The target is filamentous hemagglutinin from Xanthomonas vasicola, possibly just one domain of it.

Target sequence: MDNGGALLAGANFDAHVLGTLTNTGSIAGRQLVSLDAGRIEHLGGRISGNQVALTSASDIDIQGRACER

Starting antibody Fv: VH: QVQLQQWGAGLLKPSETLSLTCGVYGESISLQAWSWVRQPPGKRLEWIGEIYPNGQTNYHPSLKSRVTISLDMSKNQFSLNLTSVTAADTAVYFCARLNTDLLFALDPWGQGTLVTVSS VL: DIQMTQSPSFVSASVGDRVTITCRASQGIDSGLAWYQQKPGKAPKLVIYAASNLQSGVPSRFSGSGSGTEFTLTISSLQPEDFATYYCQHSYDSASFGQGTKLEIK

Predicted starting complex, target first:
């Protein structure tokens, strides 16, 4: 799953990806942003929520701006 | 800097449809969410609703049956329609960016449009 | 519905005073609260987002605190340009505003 745009939710954003989730864009929810993938690559995008939970079967690679609450 | 400018008719008769448009300058409308807020004279701010880039909307329950918020990606604009207006709908109407990088705070705002519904 | 209640409704204060305005939510909203300043005839201006973060361009005399159900906006030393109406707003599952606090010169 690749996100270079905006994935926005009015309350909770929840994604379950078997493979790699690559984010160069924006992922946001008002409350919980929960990303669960085999691998997470956050590469210069933004992940925003009251709470952010990142779960990966392997590594989480962060080369962009961190999550904001 | 992102700027919002709004326009539309400011004087309506009862039962008419309120229609306002907000132009977004300096950013693609597809990157954020967008909101309408109103303020009756001398009263508190009242959230009307919001629209997301995928077209999903969320409306104040008391207005949901009469309100429509729409996106126009080709013009980089979003709009408000409120049907069957009454004097109770007299207010200043603001468009605003629902800024997801600021935990959905409203920033920036349009300049406001006074809409008067004759009694 | 999440109800937002501000107190006080009015503050009469002098330049240089420290002012604290309180906002209470009817249920928990984590840090999903913003503060706005509005002057007559103008659109609101964002002051604080996510309960405690100062918006860019807002003077450091403004600060926000709180989480859950109780939140405060503090102006540490009032300036003439700070006389306005202040609104809190939750952004937890929708948006609703407090009734406002009018800050007037004494």

The target's site combines strand residues, including L8, A9, A28, R46 and R65–E68, with loop residues such as G10, G29–Q31, N50 and R69. Numbering runs sequentially along each chain, without an antibody numbering scheme. All structures and binding effects here are computed, not measured. Each mutant is compared with the parent, the best design so far.

## Mutant 1

Q: What do heavy-chain S30Q and F104M do?

A: Predicted binding is about unchanged, so the parent stays. Position 30 only grazes target A6 either way. Methionine keeps the phenylalanine's contact with target R30 but loses A28 and G29, at no evident net cost.

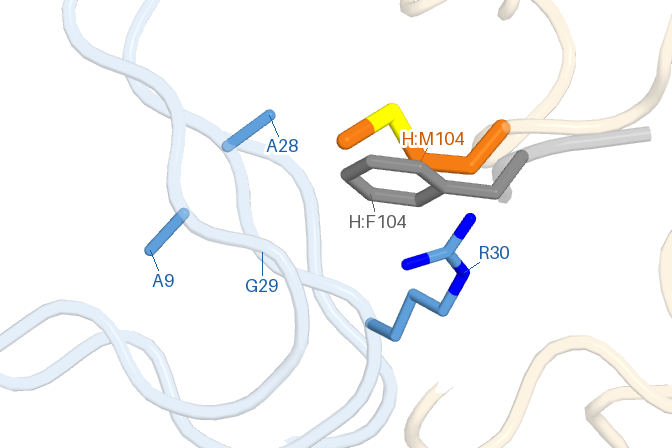
Heavy-chain F104M near target A28, G29 and R30, with the old side chain gray, the new one orange and target residues blue. These views use one predicted model apiece and draw its polar contacts as dashes; the description keeps to bonds found in a majority of the models.

## Mutant 2

Q: How do heavy-chain Y52W and L98F fare?

A: The pair is predicted to be harmless but no help, and is dropped. Tryptophan extends the tyrosine's contact with target L8 and G10 to A9 and R30, and F98 settles against R30. However, the pose shifts and heavy-chain L103 leaves target G49 and N50, perhaps cancelling the gains.

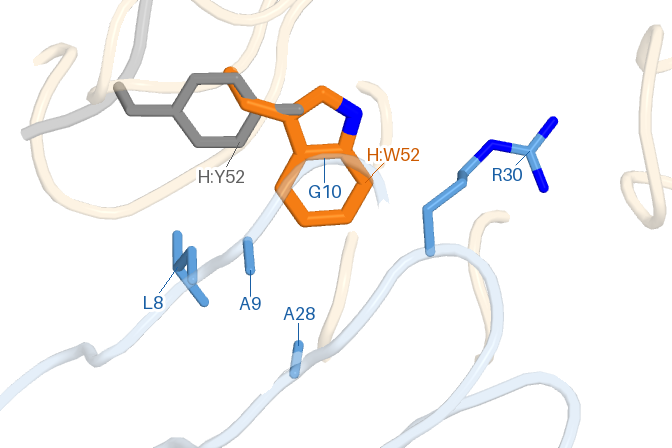
Heavy-chain Y52W beside target L8, A9, G10 and R30.

## Mutant 3

Q: What if heavy-chain L98F comes with L31V?

A: Predicted binding is weaker. The original leucines only brush the target, L31 at A6 and L8, and L98 at R30. The mutant cannot be placed reliably, and those slight contacts do not explain why.

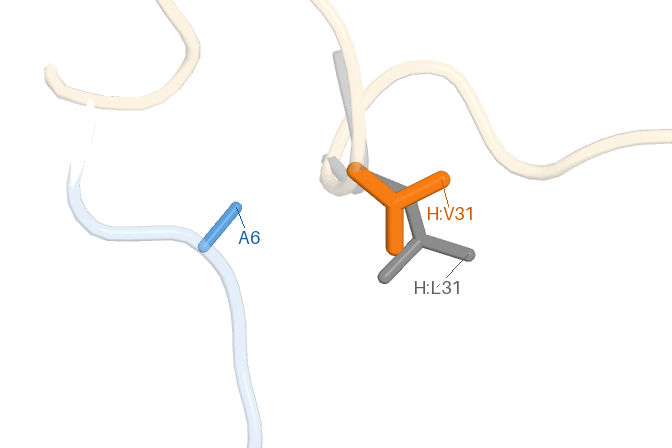
Heavy-chain L31V near target A6.

## Mutant 4

Q: What about heavy-chain F104M with light-chain Y92E?

A: This is predicted to be harmful. Y92 lies against target Q31 and makes a backbone hydrogen bond with it; the mutant's pose is uncertain. Since F104M was tolerated earlier, suspicion falls on replacing the tyrosine's broad ring with a charge.

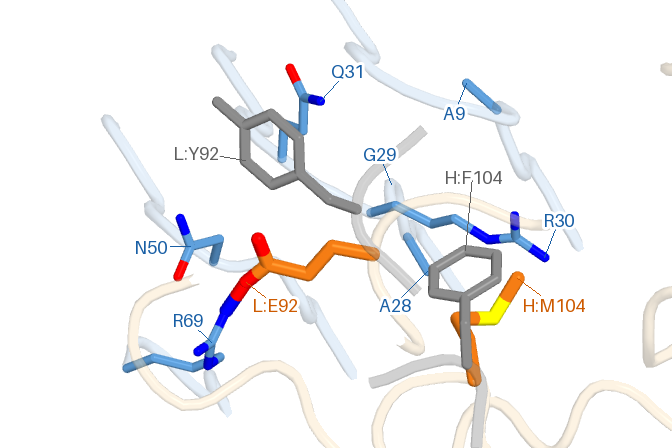
Light-chain Y92E and heavy-chain F104M around target A28–Q31.

## Mutant 5

Q: What follows from heavy-chain D101Q and light-chain S91D?

A: Predicted binding weakens, and no dependable pose emerges. Glutamine cannot reproduce D101's salt bridge to target R46. The other mutation puts a charge where S91 makes a backbone hydrogen bond with target R30. Either could be responsible.

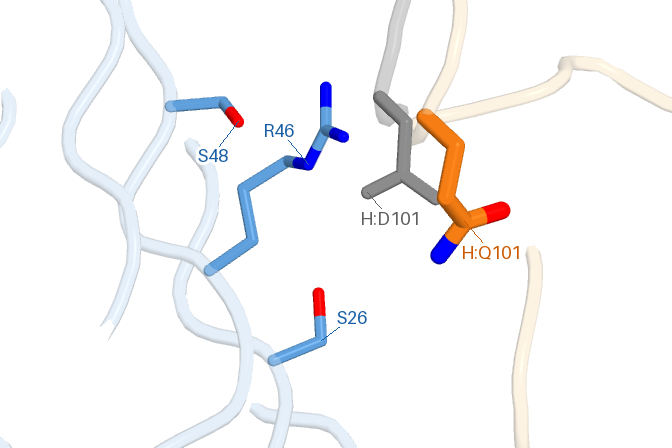
Heavy-chain D101Q near target S26, R46 and S48.

## Mutant 6

Q: What do heavy-chain L103F and F104Y do?

A: Predicted binding is stronger, and this becomes the parent. Where leucine touched target G49 and N50, F103 lies against C67, E68 and R69, with a backbone hydrogen bond to R69. Y104 stays against target G29 and R30 and adds hydrogen bonds to their backbone and that of A9. Its hydroxyl plausibly suits this stretch, where small residues leave the backbone accessible, though the two mutations share the credit.

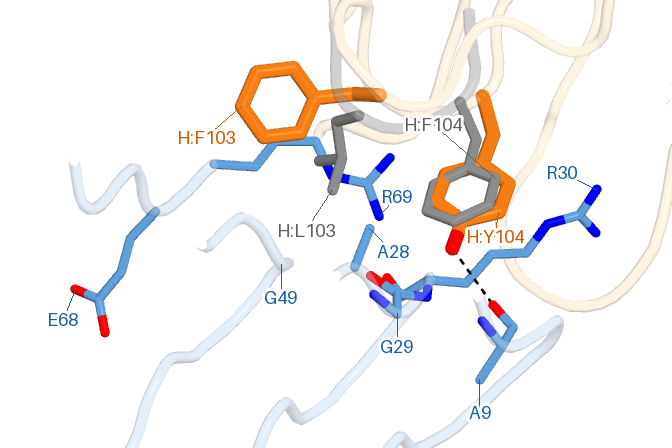
Heavy-chain L103F and F104Y among target A9, G29, R30, E68 and R69.

## Mutant 7

Q: How do heavy-chain D101L and Y104P fare?

A: Predicted binding is much weaker, with no trustworthy pose. Leucine removes the negative charge beside target R46. Proline lacks the ring and hydroxyl that engage target A9, G29 and R30, and may also distort the CDR-H3 loop.

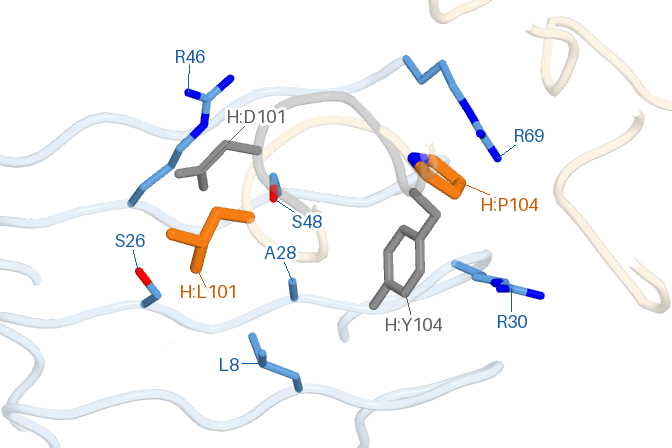
Heavy-chain D101L and Y104P, placed on the parent's pose, near target A28, R30 and R46.

## Mutant 8

Q: What about heavy-chain Y52H with light-chain S91R?

A: They are predicted to be very harmful, and the pose is unresolved. Histidine offers less surface than the tyrosine covering target L8–G10. Arginine at 91 brings positive charge where serine skims target R30 and R69, so repulsion is plausible.

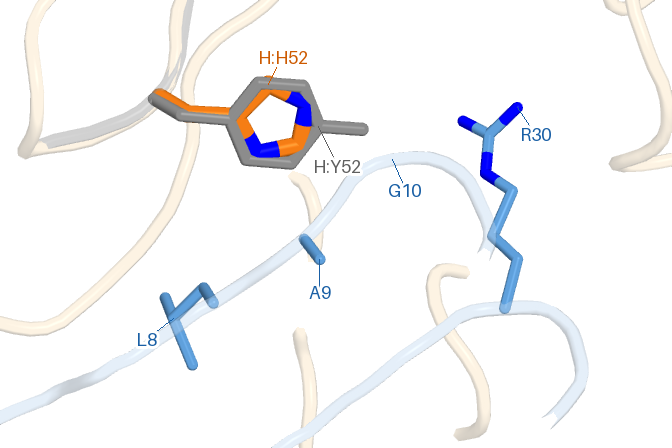
Heavy-chain Y52H, placed on the parent's pose, beside target L8–G10 and R30.

## Mutant 9

Q: What follows from heavy-chain D101E and light-chain S91Q?

A: Predicted binding is much stronger, and both carry forward. E101 keeps the aspartate's charge, contact and backbone hydrogen bond at target R46. Q91 rests against target R30 and hydrogen-bonds to it, where serine hardly reached. Extra length may help at both positions, but neither is tested alone.

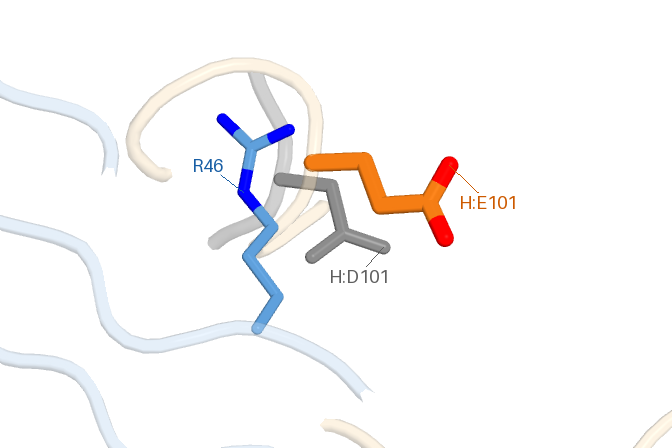
Heavy-chain D101E beside target R46.

## Mutant 10

Q: What does heavy-chain L98Y do alone?

A: It is predicted to be helpful and joins the parent. Tyrosine, like leucine, scarcely meets target R30, so direct contact does not explain the gain. The effect may be indirect: light-chain Q91 gains a backbone hydrogen bond with target R69, while light-chain S31 loses its bond to that residue.

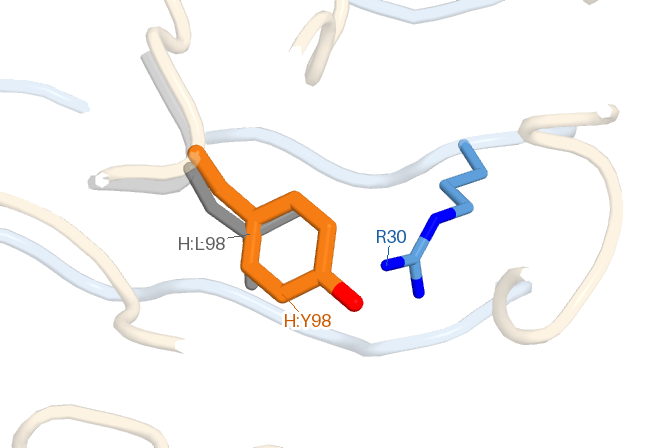
Heavy-chain L98Y near target R30.

## Mutant 11

Q: How do heavy-chain Y52Q and T100Q fare?

A: Predicted binding is far weaker, and the mutant has no reliable placement. Y52 covers target L8–G10 and now hydrogen-bonds to R30, while T100 nestles against L8 and A28. Flexible, polar glutamines probably suit this largely nonpolar patch poorly.

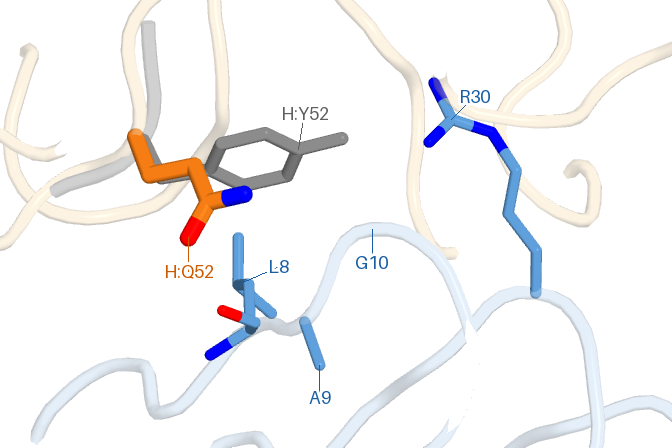
Heavy-chain Y52Q, placed on the parent's pose, beside target L8–G10 and R30.

## Mutant 12

Q: What if heavy-chain F103L and light-chain Q91S restore the starting residues?

A: The reversal is predicted to be very harmful. Leucine abandons target C67–R69 for R30, G49 and N50, and serine loses the glutamine's hydrogen bonds with R30 and R69. The parent's salt bridge from heavy-chain E101 to target R65 also disappears, suggesting these contacts support one another.

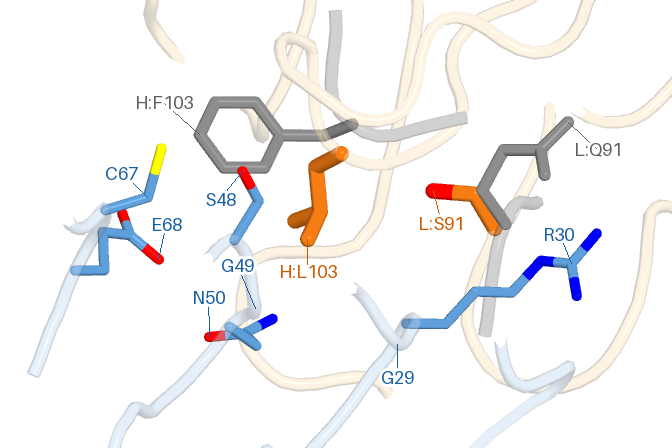
Heavy-chain F103L and light-chain Q91S near target R30, G49, N50, C67 and E68.

## Mutant 13

Q: What does heavy-chain F103Y do alone?

A: Predicted binding becomes much weaker. Only a hydroxyl is added to the ring lying against target C67–R69, yet the pose turns uncertain. The spot may lack room or a hydrogen-bonding partner for it.

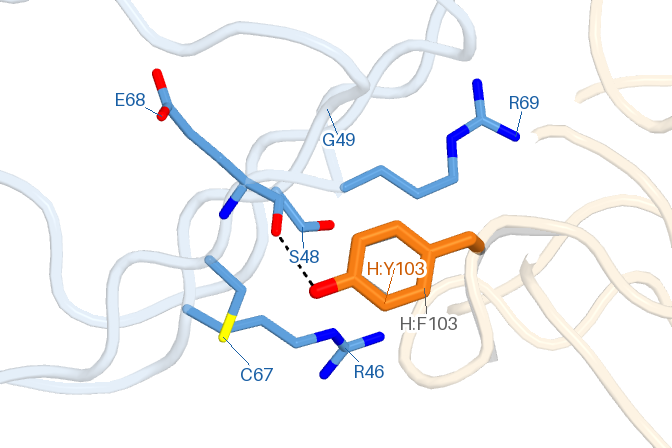
Heavy-chain F103Y near target G49 and C67–R69.

## Mutant 14

Q: What about heavy-chain Q32S with Y104F?

A: Predicted binding is far weaker. Position 32 only grazes target L8 before and after. F104 keeps the ring against target A28–R30 but loses the parent's hydrogen bonds to the A9 and A28 backbone. Bonds from heavy-chain E101 to target R65 and light-chain Q91 to R69 also go. The missing hydroxyl is the likelier cause, though it is not isolated.

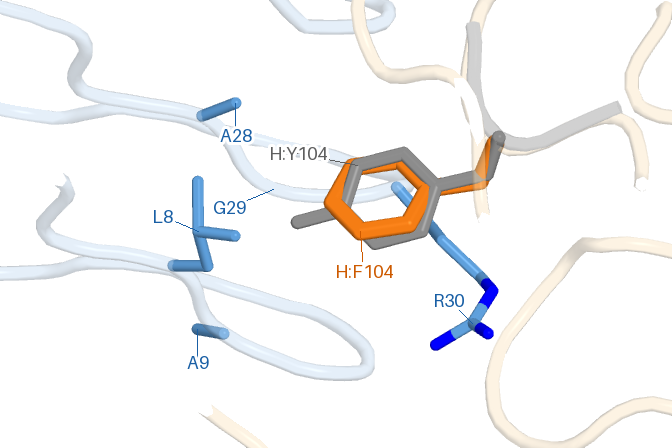
Heavy-chain Y104F beside target A9 and A28–R30.

## Mutant 15

Q: What follows from heavy-chain Q32I and light-chain S31Y?

A: Together they are predicted to be very harmful, leaving no credible pose. Q32 only brushes target L8, and S31 sits lightly by N50 and R69. These contacts explain little, although tyrosine could crowd the interface.

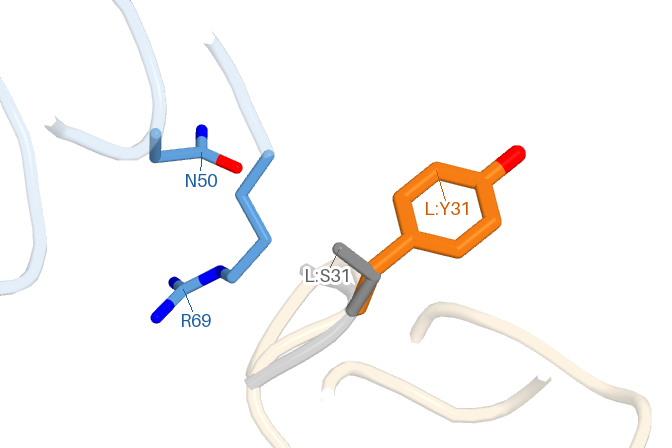
Light-chain S31Y, placed on the parent's pose, near target N50 and R69.

## Mutant 16

Q: How do heavy-chain A33F and E50D fare?

A: Predicted binding is much weaker, and the pose is in doubt. Phenylalanine may not fit where alanine just reaches target L8. Aspartate keeps the charge of E50 but may be too short for its salt bridge to target R30.

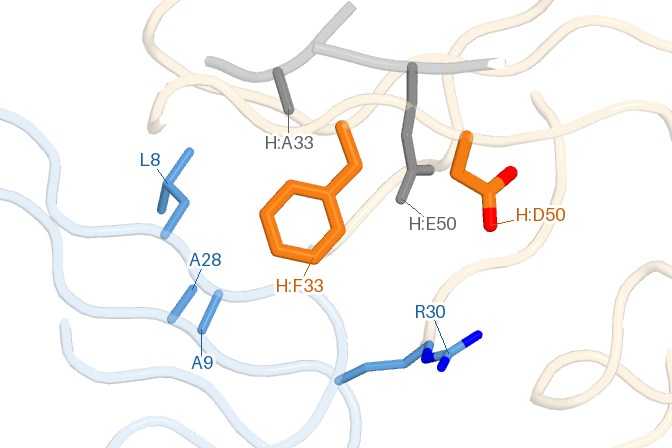
Heavy-chain A33F and E50D near target L8 and R30.

## What this target wants

The best design is mutant 10, with heavy-chain L98Y, D101E, L103F and F104Y and light-chain S91Q. Its modelled interface is confident, and its predicted binding is much stronger than the starting antibody's.

Final sequence: VH: QVQLQQWGAGLLKPSETLSLTCGVYGESISLQAWSWVRQPPGKRLEWIGEIYPNGQTNYHPSLKSRVTISLDMSKNQFSLNLTSVTAADTAVYFCARYNTELFYALDPWGQGTLVTVSS VL: DIQMTQSPSFVSASVGDRVTITCRASQGIDSGLAWYQQKPGKAPKLVIYAASNLQSGVPSRFSGSGSGTEFTLTISSLQPEDFATYYCQHQYDSASFGQGTKLEIK

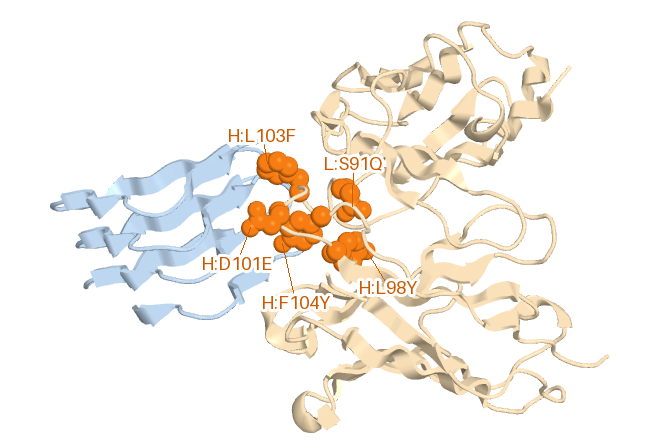
The final complex, with the target pale blue, the antibody pale orange and side chains that differ from the start as orange spheres.

The predictions favor long acidic side chains facing the target's arginines: heavy-chain E50 for R30, and E101 for R46 and R65. At light-chain 91 they favor neutral glutamine, bonding with target R30 and R69.

They also favor particular rings. On the heavy chain, these are a large aromatic at 52 over target L8–G10, phenylalanine at 103 against C67–R69, tyrosine at 104 bonding to the A9 and A28 backbone, and tyrosine at 98, perhaps acting indirectly. Light-chain Y92 covers target Q31.

The clearest thing to avoid is a hydroxyl on heavy-chain F103. Paired mutations also argue, less directly, against shrinking heavy-chain 50 or 52, removing the charge at 101 or the hydroxyl at 104, charging light-chain 91 or 92, and adding bulk at heavy-chain 33 or light-chain 31.